Client: The target is an endonuclease from the Microgenomates group.

Target sequence: MRCTNPVCNKNFEVVPYLAKTRKFCTAHCAISFIGRQTTSPKAAKSKPGIRQDIDSNICFYSTWEANVARVFNLIGLRWEYAPKIFDLGEHTYRPDFYLPDDDLFIEVKNFMGKYSLERDKLFRQKYPKVKLEILARPEYEKIKLDYALLIERWES

Starting minibinder: MSRYLSIMEVLSFFAGGFQLVLDEAGNNEELKKFIIRVINLPNMIKFLKRKADPILERIKKGEITFDEGVKEFHESVKEGLKKFKNQ

Predicted complex (target, then binder):
Amino acid sequence: MRCTNPVCNKNFEVVPYLAKTRKFCTAHCAISFIGRQTTSPKAAKSKPGIRQDIDSNICFYSTWEANVARVFNLIGLRWEYAPKIFDLGEHTYRPDFYLPDDDLFIEVKNFMGKYSLERDKLFRQKYPKVKLEILARPEYEKIKLDYALLIERWES
Amino acid sequence: MSRYLSIMEVLSFFAGGFQLVLDEAGNNEELKKFIIRVINLPNMIKFLKRKADPILERIKKGEITFDEGVKEFHESVKEGLKKFKNQ
């Protein structure tokens, strides 16, 4: 079973009676995810939750992911939210989106820290044929400039 | 032979089309917002997709360059807008 915290994504084993209720690999990972759902200044971009205008069955991790999904919907790109987990050894990696018509994974990433850069390097080495694009802050700001006016429920 | 379009290339391609449609409102930002939210965003999207999708496929197949595709798209959108106005 996989940890619900998208930053962690560790594989872990759980006894059957806990499988319905256990969502995180450790208590620390659960606390970290729950803390990011709060409205602190740094967590404002990470407002996780369901967006009824997009899909009642998807809990988006952040406003950026929700807005990107809205842009995909606007122009009619088919997308799946975080459907595949890649094994990287000690960790797993679950990109934010898959576009099936393009066979393309997309990661929406506010900040590329040392860990994120090393993970990306490892991913490219292990899965050289898999297409993955990173939408970092410059890419996201361009999308916002071009599309926010067109999207009624755009989240600032 | 086949060319992958990055997501930013696809989004930029459509953004140009949306801008051409919005240019019909001139420089009035309030009218642009009104057109988008009140008049008919789904029909604007359908209009643009009908023109964009074949051109994007030709770019992906390597039959035309991205810049050639943008030119064709803009010409097609402008021509369609003229026909729409003449009704």
């Amino acid at each position: 079973m996989r940890c619900t915290n998208p930053v962690c994504n560790k594989n872990f084993e759980v006894v059957p009676y806990l499988a319905k209720t256990r969502k995180f690999c450790t208590a620390h990972c659960a606390i970290s995810f729950i803390g990011r759902q709060t409205t602190s200044p740094k967590a404002a971009k990470s407002k996780p939750g369901i967006r009824q205008d997009i899909d009642s069955n998807i809990c988006f991790y952040s406003t950026w992911e929700a807005n990107v999904a809205r842009v995909f919907n606007l122009i009619g790109l088919r997308w799946e939210y975080a459907p595949k987990i890649f094994d990287l050894g000690e960790h797993t990696y679950r990109p934010d989106f898959y576009l099936p018509d393009d066979d393309l994974f997309i990661e929406v990433k506010n900040f590329m820290g040392k860990y994120s850069l090393e993970r990306d390097k490892l991913f490219r080495q292990k899965y050289p044929k898999v297409k993955l694009e990173i939408l970092a802050r410059p890419e996201y700001e361009k999308i916002k400039l071009d599309y926010a006016l067109l999207i009624e429920r755009w989240e600032s | 032979m086949s060319r992958y379009l990055s997501i930013m290339e696809v989004l930029s391609f459509f953004a140009g089309g949306f801008q051409l449609v919005l240019d019909e409102a001139g420089n009035n930002e309030e009218l642009k917002k009104f057109i988008i939210r009140v008049i008919n965003l789904p029909n604007m999207i359908k209009f643009l997709k009908r023109k964009a999708d074949p051109i994007l496929e030709r770019i992906k197949k390597g039959e035309i360059t991205f810049d050639e595709g943008v030119k064709e798209f803009h010409e097609s959108v402008k021509e369609g807008l003229k026909k729409f106005k003449n009704q």

Consultant: Every structure and outcome here comes from computational prediction of the interface, not from measurement.

Client: The first mutant is A15V. In the binder's first helix, Ala15 rests against target Asp146 and Tyr147, with a backbone hydrogen bond to the tyrosine. What happens?

Consultant: The swap is predicted to diminish binding, so the starting design remains the parent, the best so far. Val15 keeps the same contacts, which leaves the loss unexplained. Perhaps its branched side chain suits the helix less well.

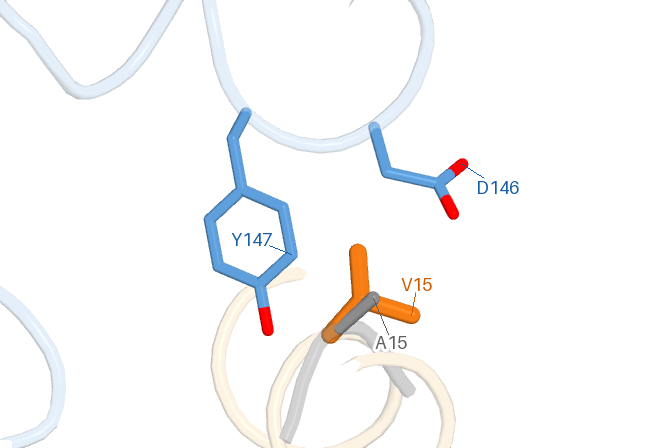
A15V beside target Asp146 and Tyr147, with the old side chain gray, the new one orange and target residues blue. Each close-up shows one of several predicted models, with close polar atoms joined by dashes; the text follows the consensus of the predictions, so the two can differ.

Client: What about M8W? Met8, in the same helix, touches target Leu135, Glu139, Lys142 and Ile143.

Consultant: It ranks worse. Trp8 misses Leu135, and binder Leu11 loses target Val71 and Ile75, although binder Ile7 gains target Leu99. The rigid ring may shift the helix where flexible methionine settles in.

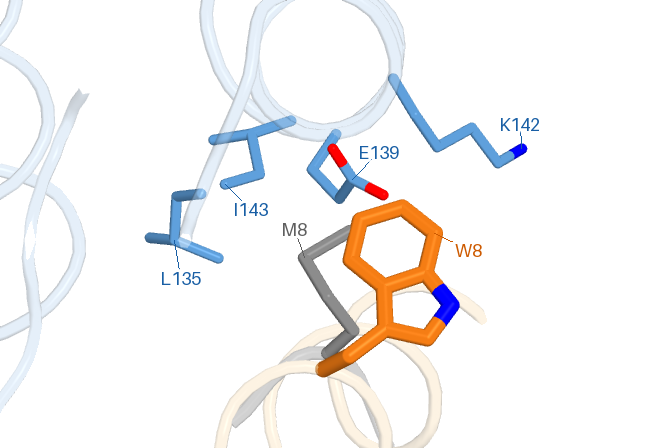
M8W with target Leu135, Glu139, Lys142 and Ile143.

Client: And L5Q, S6V and F18P together? Loop residues Leu5 and Ser6 graze target Glu133, while Phe18 in the first helix meets target Leu74, Ile75, Tyr147 and Leu150.

Consultant: That is a large predicted loss. The binder cannot be placed reliably, so its new contacts are unknown. Proline plausibly disrupts the helix as well as removing the ring, but the other swaps may contribute.

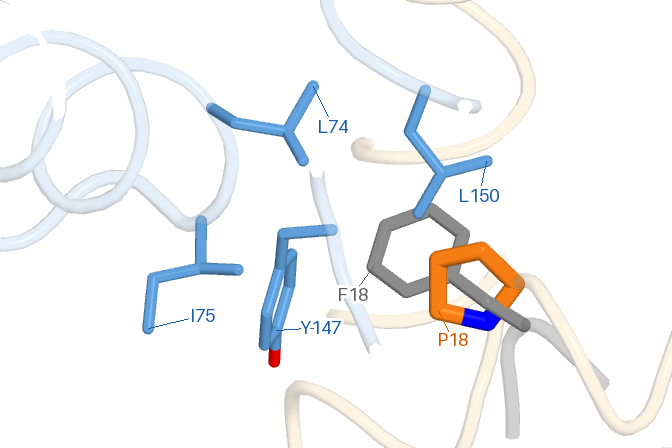
F18P overlaid on the parent's pose, with target Leu74, Ile75, Tyr147 and Leu150.

Client: Next come I7M, A15H and K33Y. First-helix Ile7 touches target Phe72, Ile106 and Glu133, with a backbone hydrogen bond to the glutamate. Ala15 meets target Asp146 and Tyr147, and second-helix Lys33 brushes target Leu149.

Consultant: Together they are expected to reduce affinity. Met7 keeps the hydrogen bond but trades packing against Glu133 for target Leu77. His15 adds a hydrogen bond to the Asp146 backbone, and Tyr33 finds no lasting partner. Histidine may crowd a site suited to alanine, though its effect is not isolated.

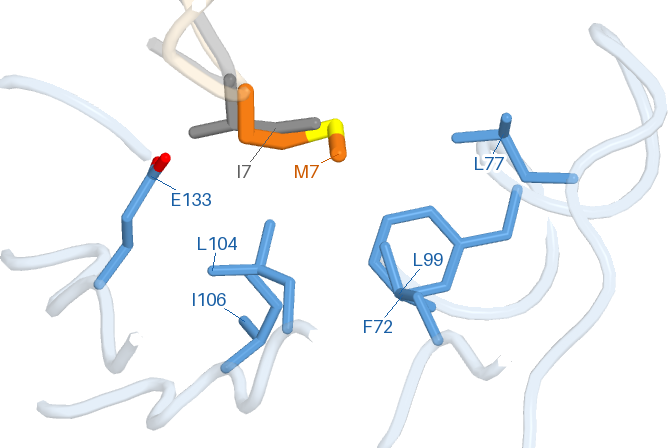
I7M, with the parent overlaid on the new pose, among target Phe72, Leu77, Ile106 and Glu133.

Client: How do L11I, K33E and R37M fare? First-helix Leu11 contacts target Val71, Ile75, Ile143 and Tyr147. In the second helix, Lys33 and Arg37 skim target Leu149 and Glu152, respectively.

Consultant: This mutant ranks worse. Ile11 retains a backbone hydrogen bond to Tyr147 but loses Ile75, and neither Glu33 nor Met37 holds a contact. Binder Phe18 also loses Ile75, and binder Ile36 loses Leu149. Branching nearer the backbone at position 11 might disturb the fit, but the swaps cannot be separated.

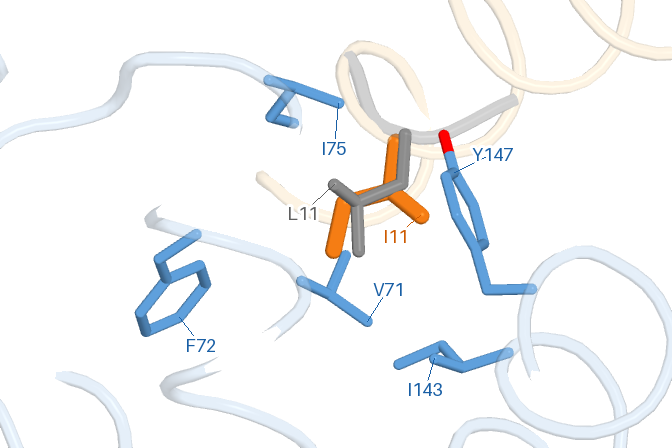
L11I with target Val71, Phe72, Ile75, Ile143 and Tyr147.

Client: Ile36, in the binder's second helix, lies against target Leu149 and Leu150. What does I36Y do?

Consultant: It brings a predicted loss. Tyr36 has no consistent contact with the target. Its longer, polar-tipped ring probably cannot nestle against the leucines as isoleucine does.

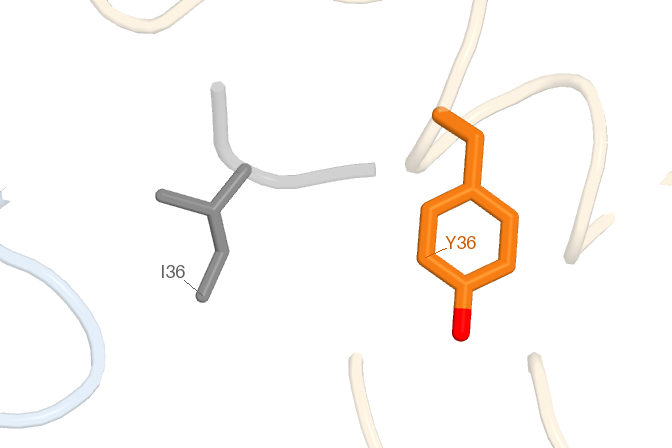
I36Y, with the parent overlaid on the new pose and no target residue near enough to draw.

Client: And I36K, replacing that same contact with the two leucines?

Consultant: Lysine is also expected to reduce affinity. Lys36 likewise fails to engage the target. Both results suggest that this patch prefers a compact hydrophobic partner.

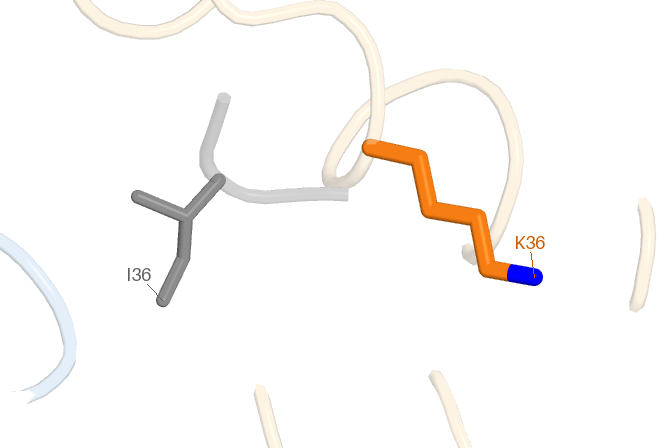
I36K, with the parent overlaid on the new pose and no target residue within drawing range.

Client: What of S6T, F14W and E29Q? Ser6 grazes target Glu133, first-helix Phe14 leans on target Ile75, and second-helix Glu29 has no regular target partner.

Consultant: The ranking is essentially unchanged, and the parent stays. Thr6 sits more fully against Glu133, Trp14 keeps Ile75, and Gln29 just reaches target Leu149. Binder Leu11 loses Ile75, so small gains and losses may cancel.

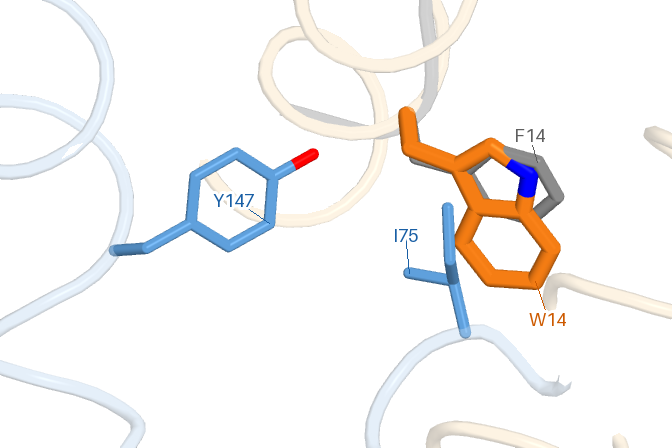
F14W beside target Ile75 and Tyr147.

Client: Consider F18L, I36M and K60Y. Phe18 spans target Leu74, Ile75, Tyr147 and Leu150, Ile36 touches target Leu149 and Leu150, and third-helix Lys60 forms a salt bridge with target Asp102.

Consultant: They are predicted to diminish binding sharply. Leu18 retains only Tyr147 and Leu150, while Met36 and Tyr60 make no stable contacts. Binder Ile45 picks up Ile75, but that apparently cannot offset losses at several sites.

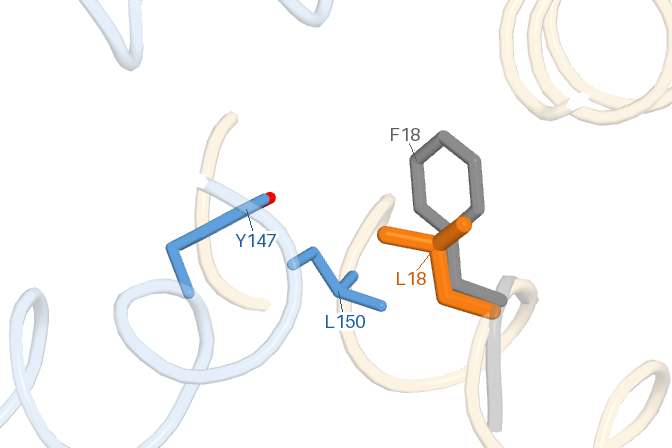
F18L, with the parent overlaid on the new pose, beside target Tyr147 and Leu150.

Client: What if F18L comes alone, changing only the ring that spans that hydrophobic patch?

Consultant: It ranks worse than the parent, though by less than the triple mutant. Leu18 again loses target Leu74 and Ile75, while binder Leu41 gains target Leu150. Leucine seems too short to bridge the patch.

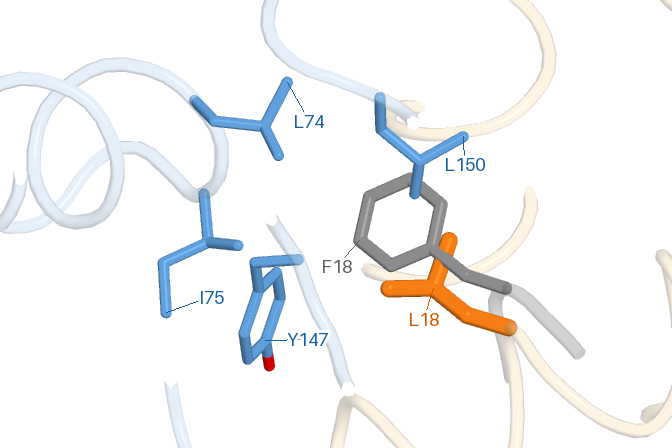
F18L with target Leu74, Ile75, Tyr147 and Leu150.

Client: How about F14R, where the binder's phenylalanine touches only target Ile75?

Consultant: This is a predicted gain, and the mutant becomes the parent. Arg14 still lies against Ile75, while binder Leu11 loses its packing against target Tyr147 and binder Lys60 loses its salt bridge. Those changes do not explain the gain. Possibly arginine suits an interface edge, with its carbon stem against the target and its charged tip in water.

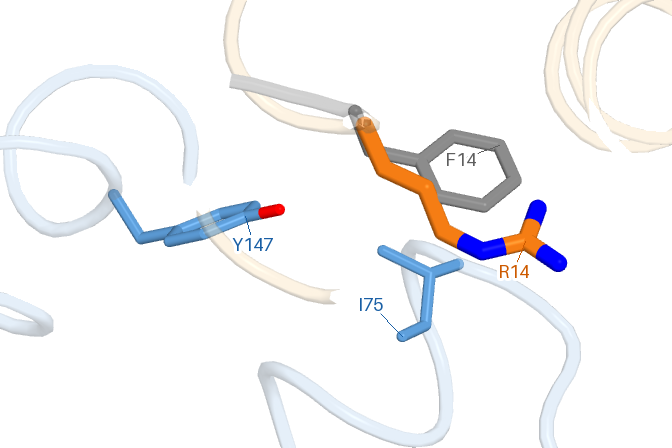
F14R beside target Ile75 and Tyr147.

Client: In this parent, Phe18 contacts target Leu74, Ile75 and Leu150. What follows from F18I?

Consultant: Affinity is expected to fall steeply. Ile18 touches target Tyr147 and Leu150 but misses Leu74 and Ile75. Binder Asn40 loses its hydrogen bond to Leu150, although binder Lys60 regains its salt bridge. As with leucine, a smaller aliphatic group appears to lack the ring's reach.

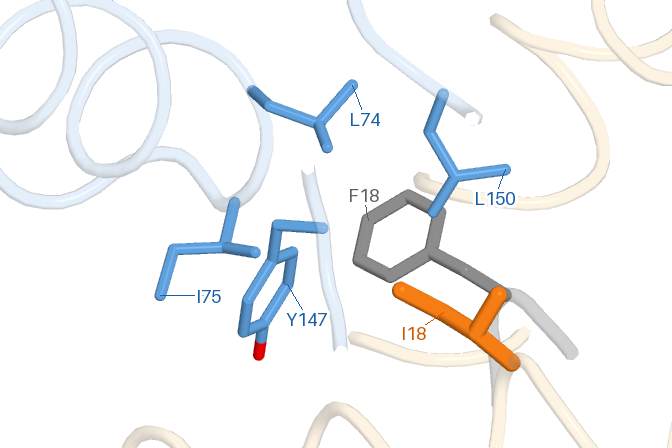
F18I with target Leu74, Ile75, Tyr147 and Leu150.

Client: And N40Q? Asn40, in the binder's second helix, hydrogen-bonds to the backbone of target Leu150.

Consultant: The swap is predicted to boost binding, so it joins F14R in the parent. Gln40 makes the same bond, so the contacts offer no clear cause. Its extra methylene may allow a more relaxed geometry.

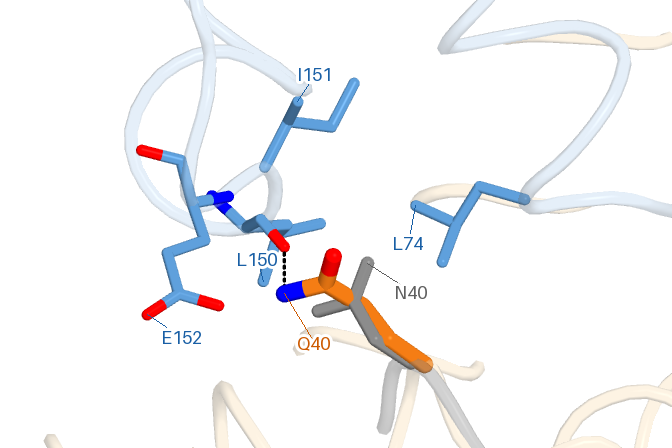
N40Q with target Leu74, Leu150, Ile151 and Glu152.

Client: Next are S6Q, L11F and R14Q. Ser6 brushes target Glu133. Leu11 meets target Val71, Ile75 and Ile143, with a backbone bond to target Tyr147. Arg14 now both touches Ile75 and hydrogen-bonds to its backbone.

Consultant: The mutant ranks far worse. Gln6 has no firm contact, Phe11 adds packing against target Phe72 and Tyr147, and Gln14 keeps both Ile75 interactions. Nearby, binder Arg3 approaches the like-charged target Lys131, binder Tyr4 exchanges its Glu133 hydrogen bond for a backbone one, and binder Ile7 loses target Phe72 and Leu99. That rearrangement or the missing charge at position 14 could matter, but no swap is isolated.

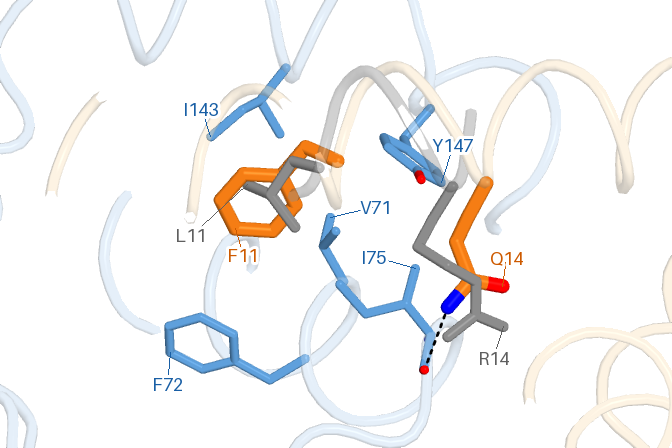
L11F and R14Q with target Val71, Phe72, Ile75, Ile143 and Tyr147.

Client: What about L11F, S12D and G17A, all in the first helix? Leu11 has those same contacts, Ser12 lightly touches target Lys142 and Asp146, and Gly17 has no persistent partner.

Consultant: This combination is expected to enhance affinity, and all three swaps enter the parent. Phe11 again adds packing against target Phe72 and Tyr147. Asp12 forms a salt bridge with Lys142, despite sitting near the negative Asp146, and binder Lys49 gains target Leu77. Ala17 stays clear of the target but may stabilize the helix. Since L11F appears in both a loss and a gain, it cannot take the credit alone.

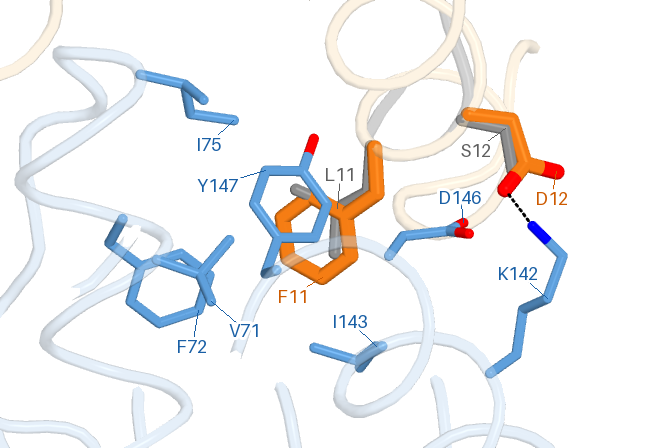
L11F and S12D with target Phe72, Lys142, Asp146, Tyr147 and their neighbors.

Client: How does R14L do, given arginine's packing and hydrogen bond at target Ile75?

Consultant: The predicted loss is large. Leu14 keeps the packing but cannot make the bond, and binder Lys49 moves from target Leu77 to a hydrogen bond with the target's Gly76 backbone. Hydrophobic contact alone seems to offer less here than arginine's long, charged side chain.

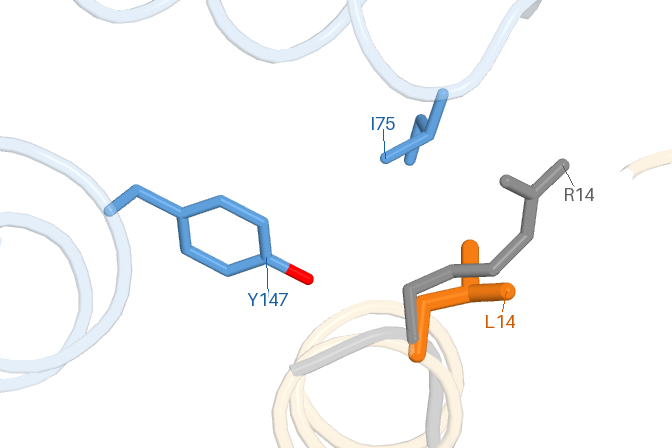
R14L beside target Ile75 and Tyr147.

Client: And I7L? Binder Ile7 now touches target Ile106 and Glu133, with its backbone bond to the latter.

Consultant: It ranks about level, so the parent keeps isoleucine. Leu7 holds Ile106 and the bond, trading Glu133 packing for target Phe72 and Leu135. The site seems to accommodate either shape.

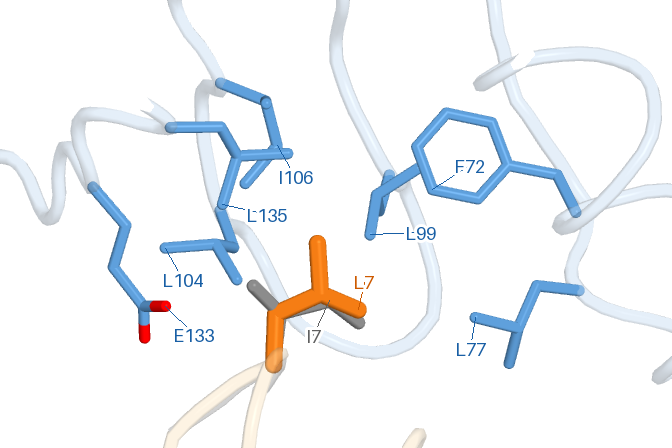
I7L, with the parent overlaid on the new pose, among target Phe72, Ile106, Glu133 and Leu135.

Client: Which design is best overall?

Consultant: The one carrying L11F, S12D, F14R, G17A and N40Q. It ranks far better than the start, and its interface is predicted with confidence.

Its sequence: MSRYLSIMEVFDFRAGAFQLVLDEAGNNEELKKFIIRVIQLPNMIKFLKRKADPILERIKKGEITFDEGVKEFHESVKEGLKKFKNQ

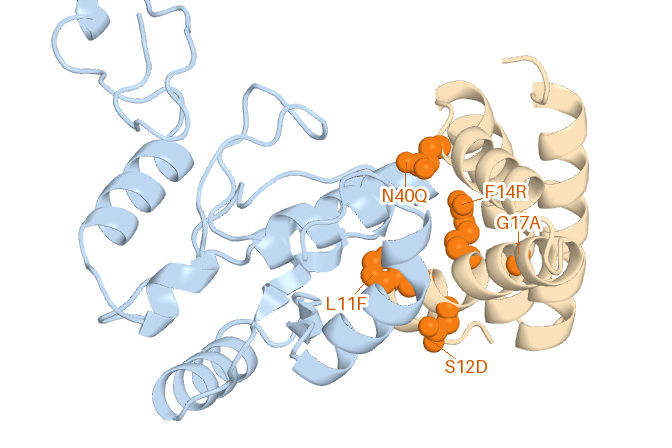
The whole final complex, with the target pale blue, the binder pale orange and side chains changed from the start as orange spheres.

Client: So what does this target want from a binder?

Consultant: The predictions favor a first helix that covers the target's hydrophobic surface with well-fitted side chains. That means isoleucine or leucine at binder position 7 against target Ile106, flexible methionine at 8 reaching target Leu135, and small alanine at 15 beside target Tyr147. Phenylalanine at 11, among target Val71, Phe72, Ile75 and Ile143, is favored together with binder Ala17 and Asp12, which pairs with target Lys142. Binder Phe18 outranks every replacement tried, although in the final model it touches only target Leu150.

Around that core, they favor isoleucine at binder position 36 and long side chains that hydrogen-bond to the target's backbone: Arg14 to Ile75, and Gln40 to Leu150. Binder Tyr4 adds contact with target Lys131 and Glu133, while binder Ile45 and Lys49 cover target Leu74, Gly76 and Leu77.

In the binder, the predictions argue against tryptophan at 8, leucine at 14, larger residues at 15, smaller aliphatic residues or probably proline at 18, and tyrosine or lysine at 36. Extra contacts at one position are a poor guide if the neighboring positions lose theirs.